Substitutions in a minibinder against a heme-binding protein

The target was a heme-binding protein from Pseudomonadota.

Target sequence: MSLSRLLLSATVAGLLPLANAAQAPQPLLDAANLSLAGASALLEQAVAKAIGEGVHPCIAVTDASGYLLAFKRMDGAAPGCVEAAIKKANSAAINDVDTVVFYDLARKDNLQLGSIPGILPAVAGLVIRQQGQRVGGIGVAGGAGDSQEQRFATELVRAFEKTLPVPPTLEEHRP

Starting binder sequence: DDDDDDDEEHREYLYDFVERVAEKQGLSEEEAEELFQELFENRDTPEGEKRYLAVVLDYILSQ

Computed backbone of the complex, before any changes:
């Protein structure tokens, strides 16, 4: 489409979309970040779910930057799950993508991914989101295998996300 | 052992990932669906694997 249709309107208060195509960089960002209270509530839900499923994992919850907020090792969980759960949560949060994506790529001849710091190609590291925005991460390790851990973490996170405060916006998104 | 459950789990997390890509890149619903189908249908080919890796790396580096 030709750009020759640049018509200057004498009444245009926001003169020329092209003239303000770039906003000045913002010196501060507004972003929600998971609190200790939120991480603790998620962990309580995780333990209840694990008991109901008869599994005893490690569960780690981080803030949006991947720093640990809360952690629980259930009785009977192997010591090796401690660092695994923490690293899964961190990897998901700092990359803004669930670690199952890295796992899938690594098993398809992309093993070099595991050599990149912060990329952990293992299932059950998930990003926690509020209306699509990353607010934290969770990692689950020491469950009953990859498929169970991934489903457990997914169901847990999706249920928790529904309980997060969602204040009304000026434009209600159409369902 | 390979069964239909593995394909359904793969479809679910791939779909979720493509939605994240679409939000960040401003893709339309049609563009997002095309990307999902491209990645899923070609998931077992070298070209599809290369495309998927490129999409993932671009997403994480654009944060």
């Amino acid at each position: 489409m030709s750009l020759s249709r640049l018509l200057l309107s004498a009444t245009v208060a926001g003169l020329l979309p092209l003239a303000n195509a770039a906003q000045a960089p913002q010196p501060l960002l507004d972003a929600a970040n998971l609190s200790l209270a939120g991480a603790s509530a998620l962990l309580e839900q995780a333990v209840a779910k694990a008991i109901g499923e008869g599994v005893h994992p490690c569960i780690a919850v981080t803030d949006a930057s991947g720093y640990l907020l809360a952690f629980k090792r259930m009785d009977g969980a192997a010591p090796g799950c401690v660092e695994a759960a923490i690293k899964k949560a961190n990897s998901a949060a700092i990359n803004d993508v669930d670690t199952v994506v890295f796992y899938d790529l690594a098993r398809k001849d992309n093993l070099q991914l595991g050599s990149i710091p912060g990329i952990l190609p293992a299932v059950a590291g998930l990003v926690i989101r509020q209306q699509g925005q990353r607010v934290g991460g969770i990692g689950v390790a020491g469950g009953a295998g990859d498929s169970q851990e991934q489903r457990f973490a997914t169901e847990l996170v999706r249920a928790f996300e529904k309980t997060l405060p969602v204040p009304p916006t000026l434009e209600e998104h159409r369902p | 052992d390979d069964d239909d459950d593995d394909d359904e789990e793969h479809r679910e997390y791939l779909y979720d990932f493509v939605e994240r890509v679409a939000e960040k890149q401003g893709l339309s619903e049609e563009e997002a669906e095309e990307l999902f189908q491209e990645l899923f249908e070609n998931r077992d080919t070298p070209e599809g694997e290369k495309r998927y890796l490129a999409v993932v790396l671009d997403y994480i580096l654009s944060q």

All structures and outcomes below were computed, so they are plausible predictions that no measurement has confirmed.

The first variant combined His10Trp, Leu53Tyr and Tyr59Leu in the binder, and predicted affinity fell. His10 had hydrogen-bonded to target Asp104, Leu53 had rested against target Leu105 and Leu113, and Tyr59 had hydrogen-bonded to target Asp96, which a leucine side chain cannot do. The variant could not be placed reliably, so the cause stayed open. The starting sequence remained the working design.

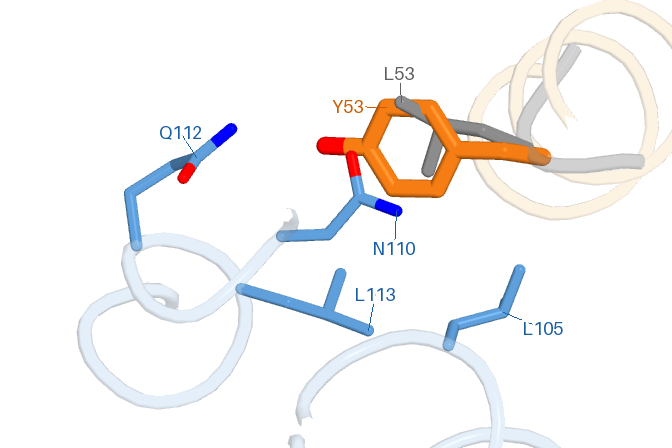
Leu53Tyr beside target Leu105, Asn110 and Leu113, with the old side chain gray, the new one orange and target residues blue. Each close-up shows one of several predicted models, with close polar atoms joined by dashes; a bond that most other predictions lack is treated as absent in the text.

Phe17Tyr, Tyr59Arg and Gln63His together were expected to hurt and were dropped. Binder Phe17 had lain against target Val97 and Val101, a nonpolar patch that may not suit a hydroxyl. Tyr59 had covered target Asp96 and Val97, while Gln63 was peripheral. No dependable pose showed what the replacements did.

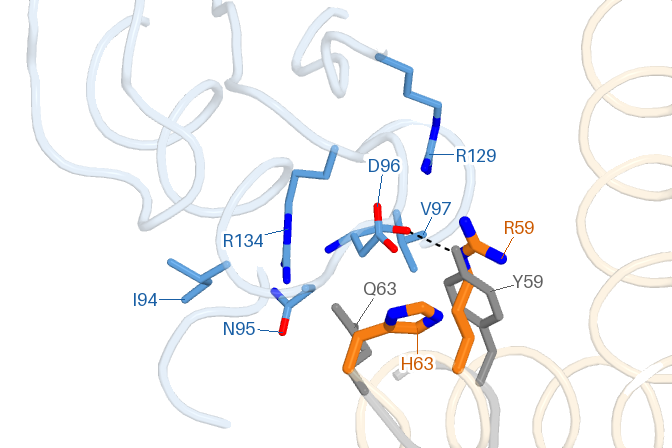
Tyr59Arg and Gln63His near target Asn95, Asp96, Val97 and Arg134.

Arg20Glu, Glu23Asp and Leu57Lys lowered predicted affinity and were not kept. Binder Arg20 had sat against the like-charged target Arg129, so reversing its charge looked favorable on paper. Glu23 and Leu57 had only grazed target Gly132 and Leu113, respectively. The new pose was uncertain, and the old contacts did not explain the loss.

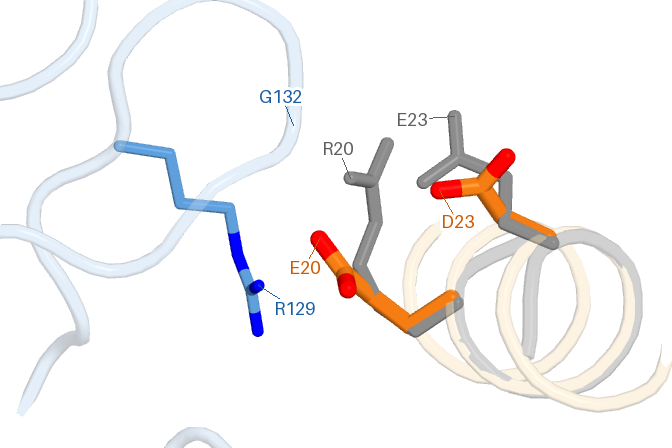
Arg20Glu and Glu23Asp, overlaid on the earlier design's pose, near target Arg129 and Gly132.

With Glu9Gln and Glu49Arg, predicted affinity rose. Glu49, in the binder's third helix, had been close to another acid, target Asp109. Arginine formed a salt bridge there and hydrogen-bonded to the backbone of target Asp104 and Leu105. Gln9 lost the glutamate's bond to target Ser147. Elsewhere, binder Tyr52 bonded to target Asp104, and target Lys108 exchanged a bond to binder Arg43 for a salt bridge with binder Asp44. Turning repulsion into attraction was a plausible reason, although neither substitution was isolated here. Both entered the working design.

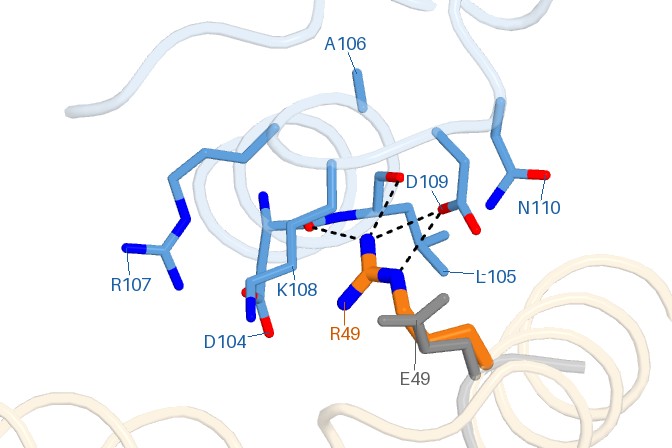
Glu49Arg alongside target Asp104, Leu105, Lys108 and Asp109.

His10Phe, Glu23Arg and Tyr59His were expected to hurt, leaving the working design unchanged. Phenylalanine could not keep the hydrogen bond from binder His10 to target Asp104, and the tyrosine that bonded to target Asp96 was replaced at the same time. Without a trustworthy pose, the effects could not be separated.

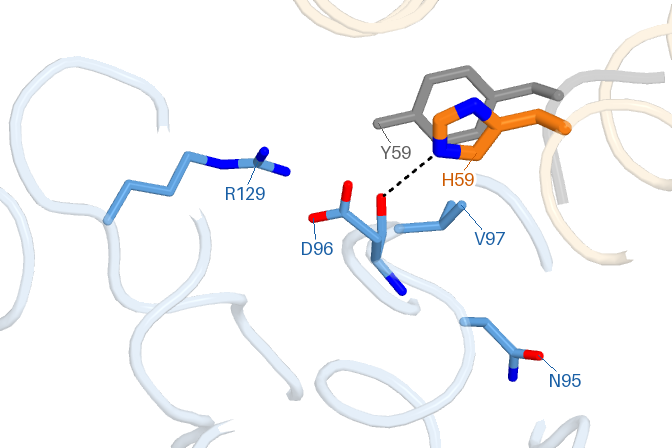
Tyr59His near target Asn95, Asp96 and Val97.

Leu61Ala alone raised predicted affinity and was carried forward. Neither side chain at this third-helix position touched the target consistently, and the only other difference was that binder His10 stopped leaning on target Asp104 while keeping its hydrogen bond. The contacts did not account for the gain.

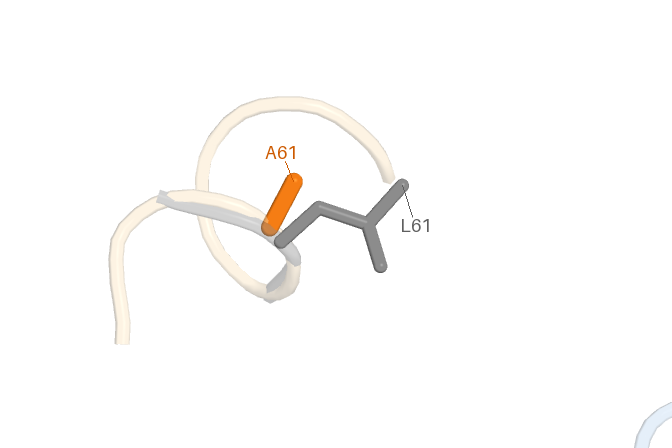
Leu61Ala, with no target residue near enough to draw.

Asp16Leu with Gln63Glu reduced predicted affinity and was set aside. Binder Asp16 had by now formed a salt bridge with target Arg158, which leucine merely brushed, though binder Glu12 picked up a bridge to that arginine. Glu63 lost the glutamine's faint contacts around target Asp96. Removing the acid at position 16 may have been the cost.

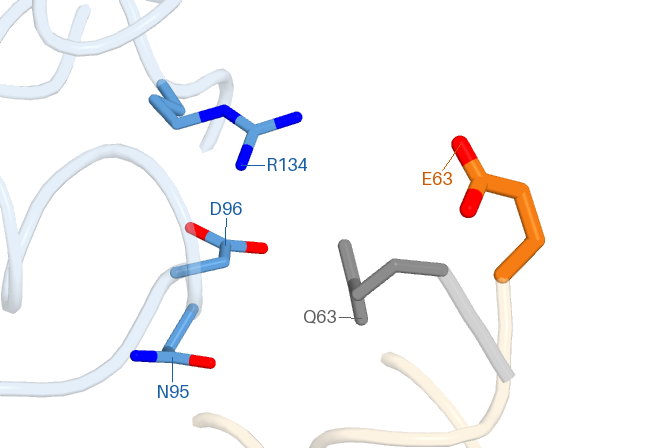
Gln63Glu near target Asn95, Asp96 and Arg134.

The pair His10Phe and Asp16Glu was expected to hurt and was not adopted. Glu16 kept the bridge to target Arg158 but came near the like charge of target Asp98. Phe10 lay against target Asp104 without a hydrogen bond, and binder Tyr13 and Arg49 lost their bonds to that residue too. Leaving the aspartate short of polar partners probably contributed.

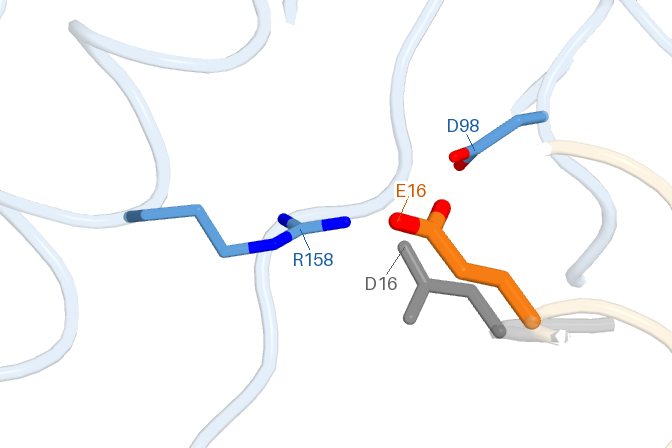
Asp16Glu with target Asp98 and Arg158.

Arg43Ile and Gln63Trp brought a steep fall in predicted affinity and were discarded. Both sat in binder loops, Arg43 just reaching target Arg107 and Gln63 skimming target Asn95, Asp96 and Arg134. The variant had no reliable placement, and such light contacts did not explain so large a loss.

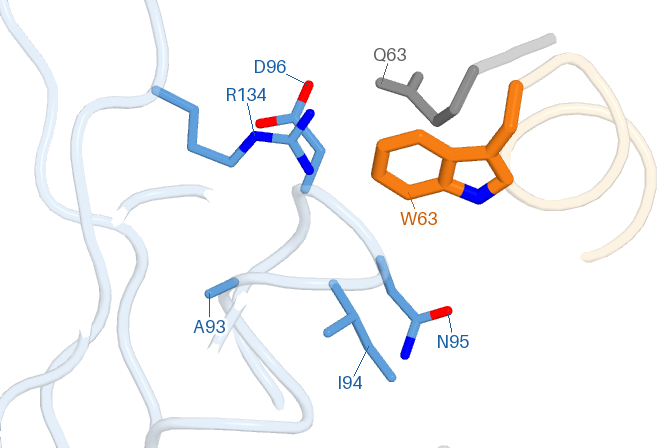
Gln63Trp near target Ile94, Asn95, Asp96 and Arg134.

Arg20Thr, Glu23Arg and Tyr52Leu were expected to help, and all three joined the working design. Thr20 stayed against target Arg129 without the repelling positive charge, and Arg23 settled onto target Gly132. Leu52 kept the tyrosine's contact with target Leu105, although it and binder Val56 no longer reached target Val101. Binder Arg49 gained a salt bridge with target Asp104. Better charge matching may have outweighed the lost packing, but no single substitution could be credited.

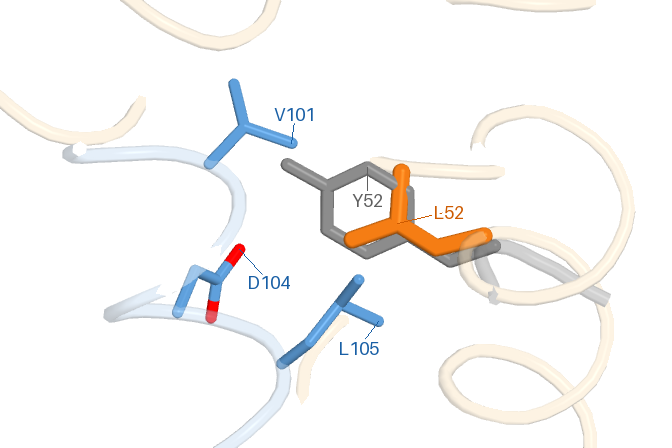
Tyr52Leu beside target Val101, Asp104 and Leu105.

The reversion Gln9Glu left predicted affinity about the same, so glutamine stayed. Gln9 had been bonding to the backbone of target Ser147 and touching target Gln150. Glutamate bonded to Ser147 and formed a salt bridge with target Arg151, apparently an even trade. This suggested that Glu49Arg had supplied the earlier paired gain.

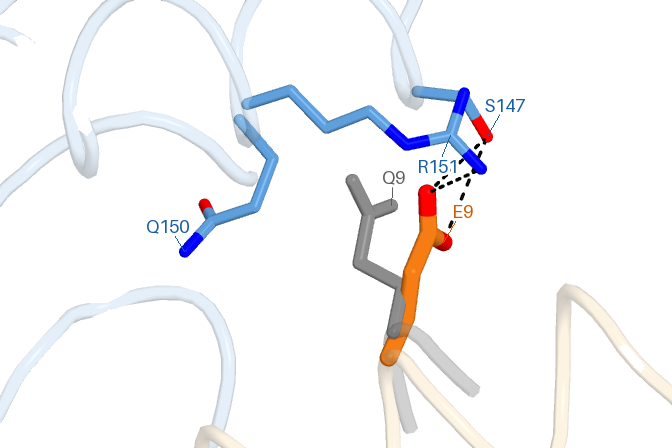
Gln9Glu with target Ser147, Gln150 and Arg151.

His10Phe with Ile60Val was expected to hurt badly and was rejected. Phe10 again replaced a hydrogen bond to target Asp104 with simple contact, while Val60 touched target Asn95 and Phe102 as isoleucine had. The binder shifted, separating its Gln9 from target Gln150 and its Phe17 from target Val101, and breaking the bridge from its Asp44 to target Lys108. The larger ring may have fitted poorly among its neighbors.

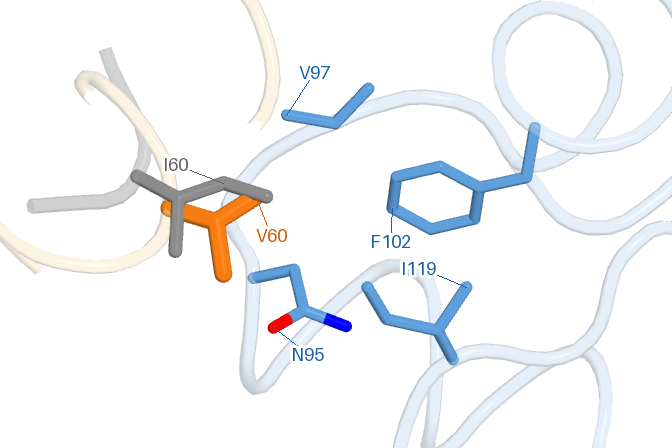
Ile60Val among target Asn95, Val97, Phe102 and Ile119.

Asp5Glu, Asp44Asn and Tyr59His raised predicted affinity and became part of the working design. His59 kept a hydrogen bond to target Asp96 and added one to its backbone, giving up contact with target Val97. Glu5 just reached target Ser147, to which binder Gln9 gained a bond. Asn44 lost the aspartate's salt bridges with target Arg107 and Lys108, so these appeared dispensable here. The new hydrogen bonds may have compensated, though the earlier loss with Tyr59His in another combination argued for caution.

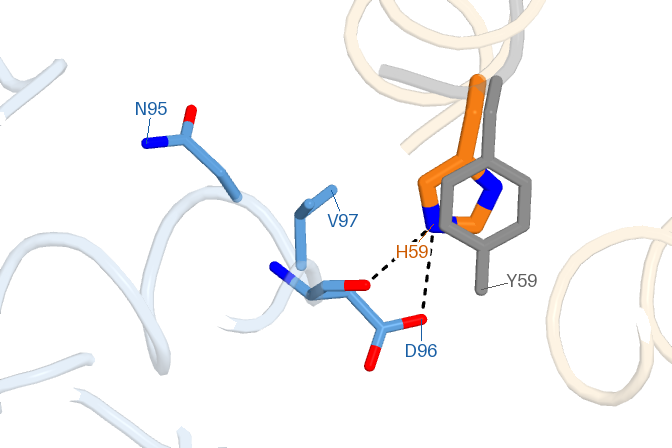
Tyr59His beside target Asn95, Asp96 and Val97.

Under Gln9Phe, His10Val and His59Phe, predicted affinity fell, and none was retained. The old side chains had hydrogen-bonded to target Ser147, Asp104 and Asp96, respectively. Phe9 moved onto target Val100, Tyr103 and Asp104, Val10 made little contact, and Phe59 lay over target Asp96 and Val97. The added packing, and a bridge from binder Asp6 to target Arg107, seemingly did not repay the lost bonds.

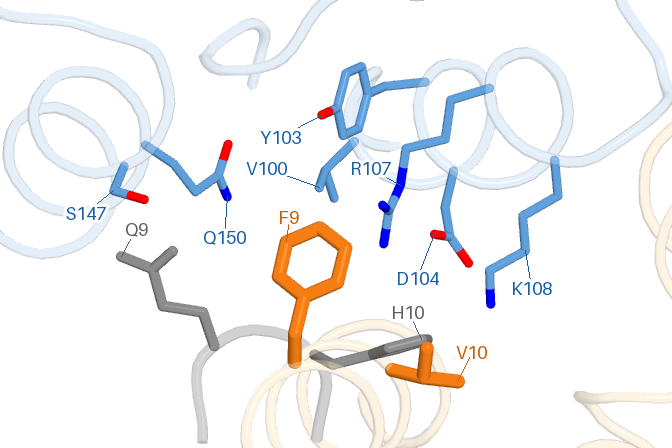
Gln9Phe and His10Val near target Val100, Tyr103, Asp104 and Ser147.

Arg49Asn with Ile60Tyr sharply lowered predicted affinity, and the working design stood. Asn49 still touched target Lys108 but lost the salt bridges to target Asp104 and Asp109 and the backbone bonds. Tyr60 left target Phe102 for target Ile116, Pro117 and Ile119. Binder Gln9, His10 and His59 also lost hydrogen bonds, despite new polar contacts from binder Lys24 and Arg43. The missing charge, the added bulk or both could have been responsible.

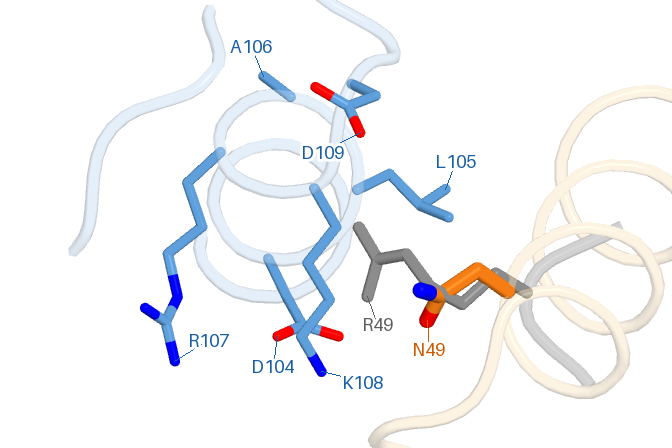
Arg49Asn alongside target Asp104, Leu105, Lys108 and Asp109.

His10Phe, Tyr13Ala and Ile60Val together were expected to help and were kept. Binder Tyr13 had covered target Val100 and Val101 and bonded to target Asp104, whereas alanine hardly reached the surface. Phe10 now lay against Val101 as well as Asp104, and Val60 stayed on target Asn95 and Phe102. Binder Glu5 and Lys24 gained salt bridges with target Arg151 and Asp96, and binder Asp6 bonded to target Ser147, while binder Gln9, Phe17 and His59 lost some contact. Since the other two substitutions had fared so poorly as a pair, removing the tyrosine may have made room for Phe10. That remained an inference, because the working design had also changed in between.

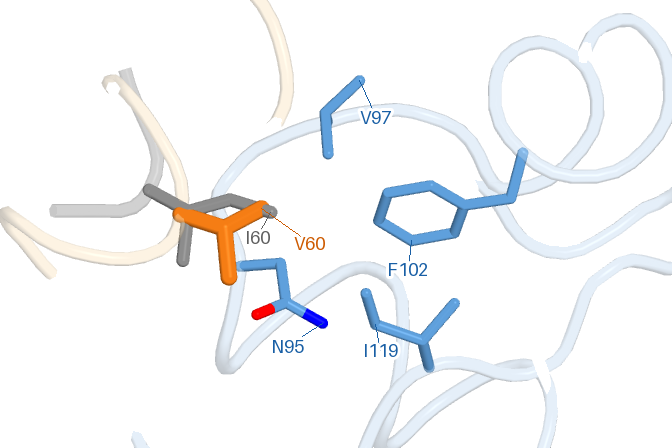
Ile60Val with target Asn95, Val97, Phe102 and Ile119.

This variant was the best overall, with predicted affinity far above the start and a confidently modelled interface.

Final binder sequence: DDDDEDDEQFREALYDFVETVARKQGLSEEEAEELFQELFENRNTPEGRKRLLAVVLDHVASQ

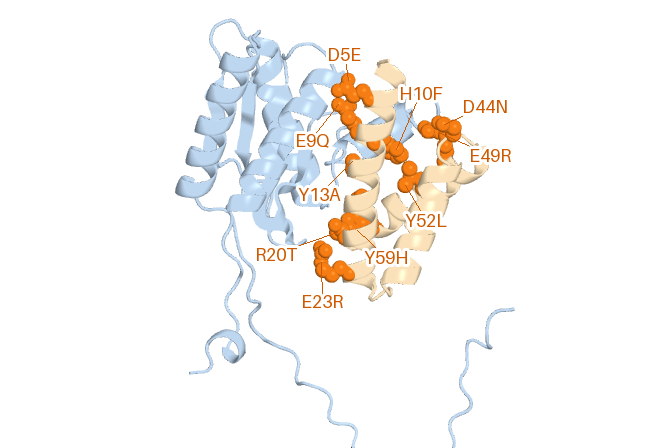
The whole final complex, with the target pale blue, the binder pale orange and side chains that differ from the start as orange spheres.

Taken together, the predictions favored arginine at binder position 49, where a long, positive side chain reached target Asp104, Asp109 and the nearby backbone. They favored moderately sized nonpolar residues at binder positions 52, 53, 56 and 60, over target Phe102, Leu105 and Leu113, with binder Phe17 on target Val97. Position 59 did best with a side chain able to hydrogen-bond near target Asp96. Along the binder's first helix, the preferred pattern was acids at 5, 12 and 16 facing target Arg151 and Arg158, glutamine or glutamate at 9, and a small neutral residue at 20 beside target Arg129. Position 10 suited histidine alongside Tyr13, and phenylalanine succeeded only alongside Ala13.

Mostly on the evidence of combined substitutions, the predictions argued against an acid or a short neutral residue at binder position 49, a bulky ring at 60, nonpolar replacements at 16 or 59, and large hydrophobic side chains at loop positions 43 and 63.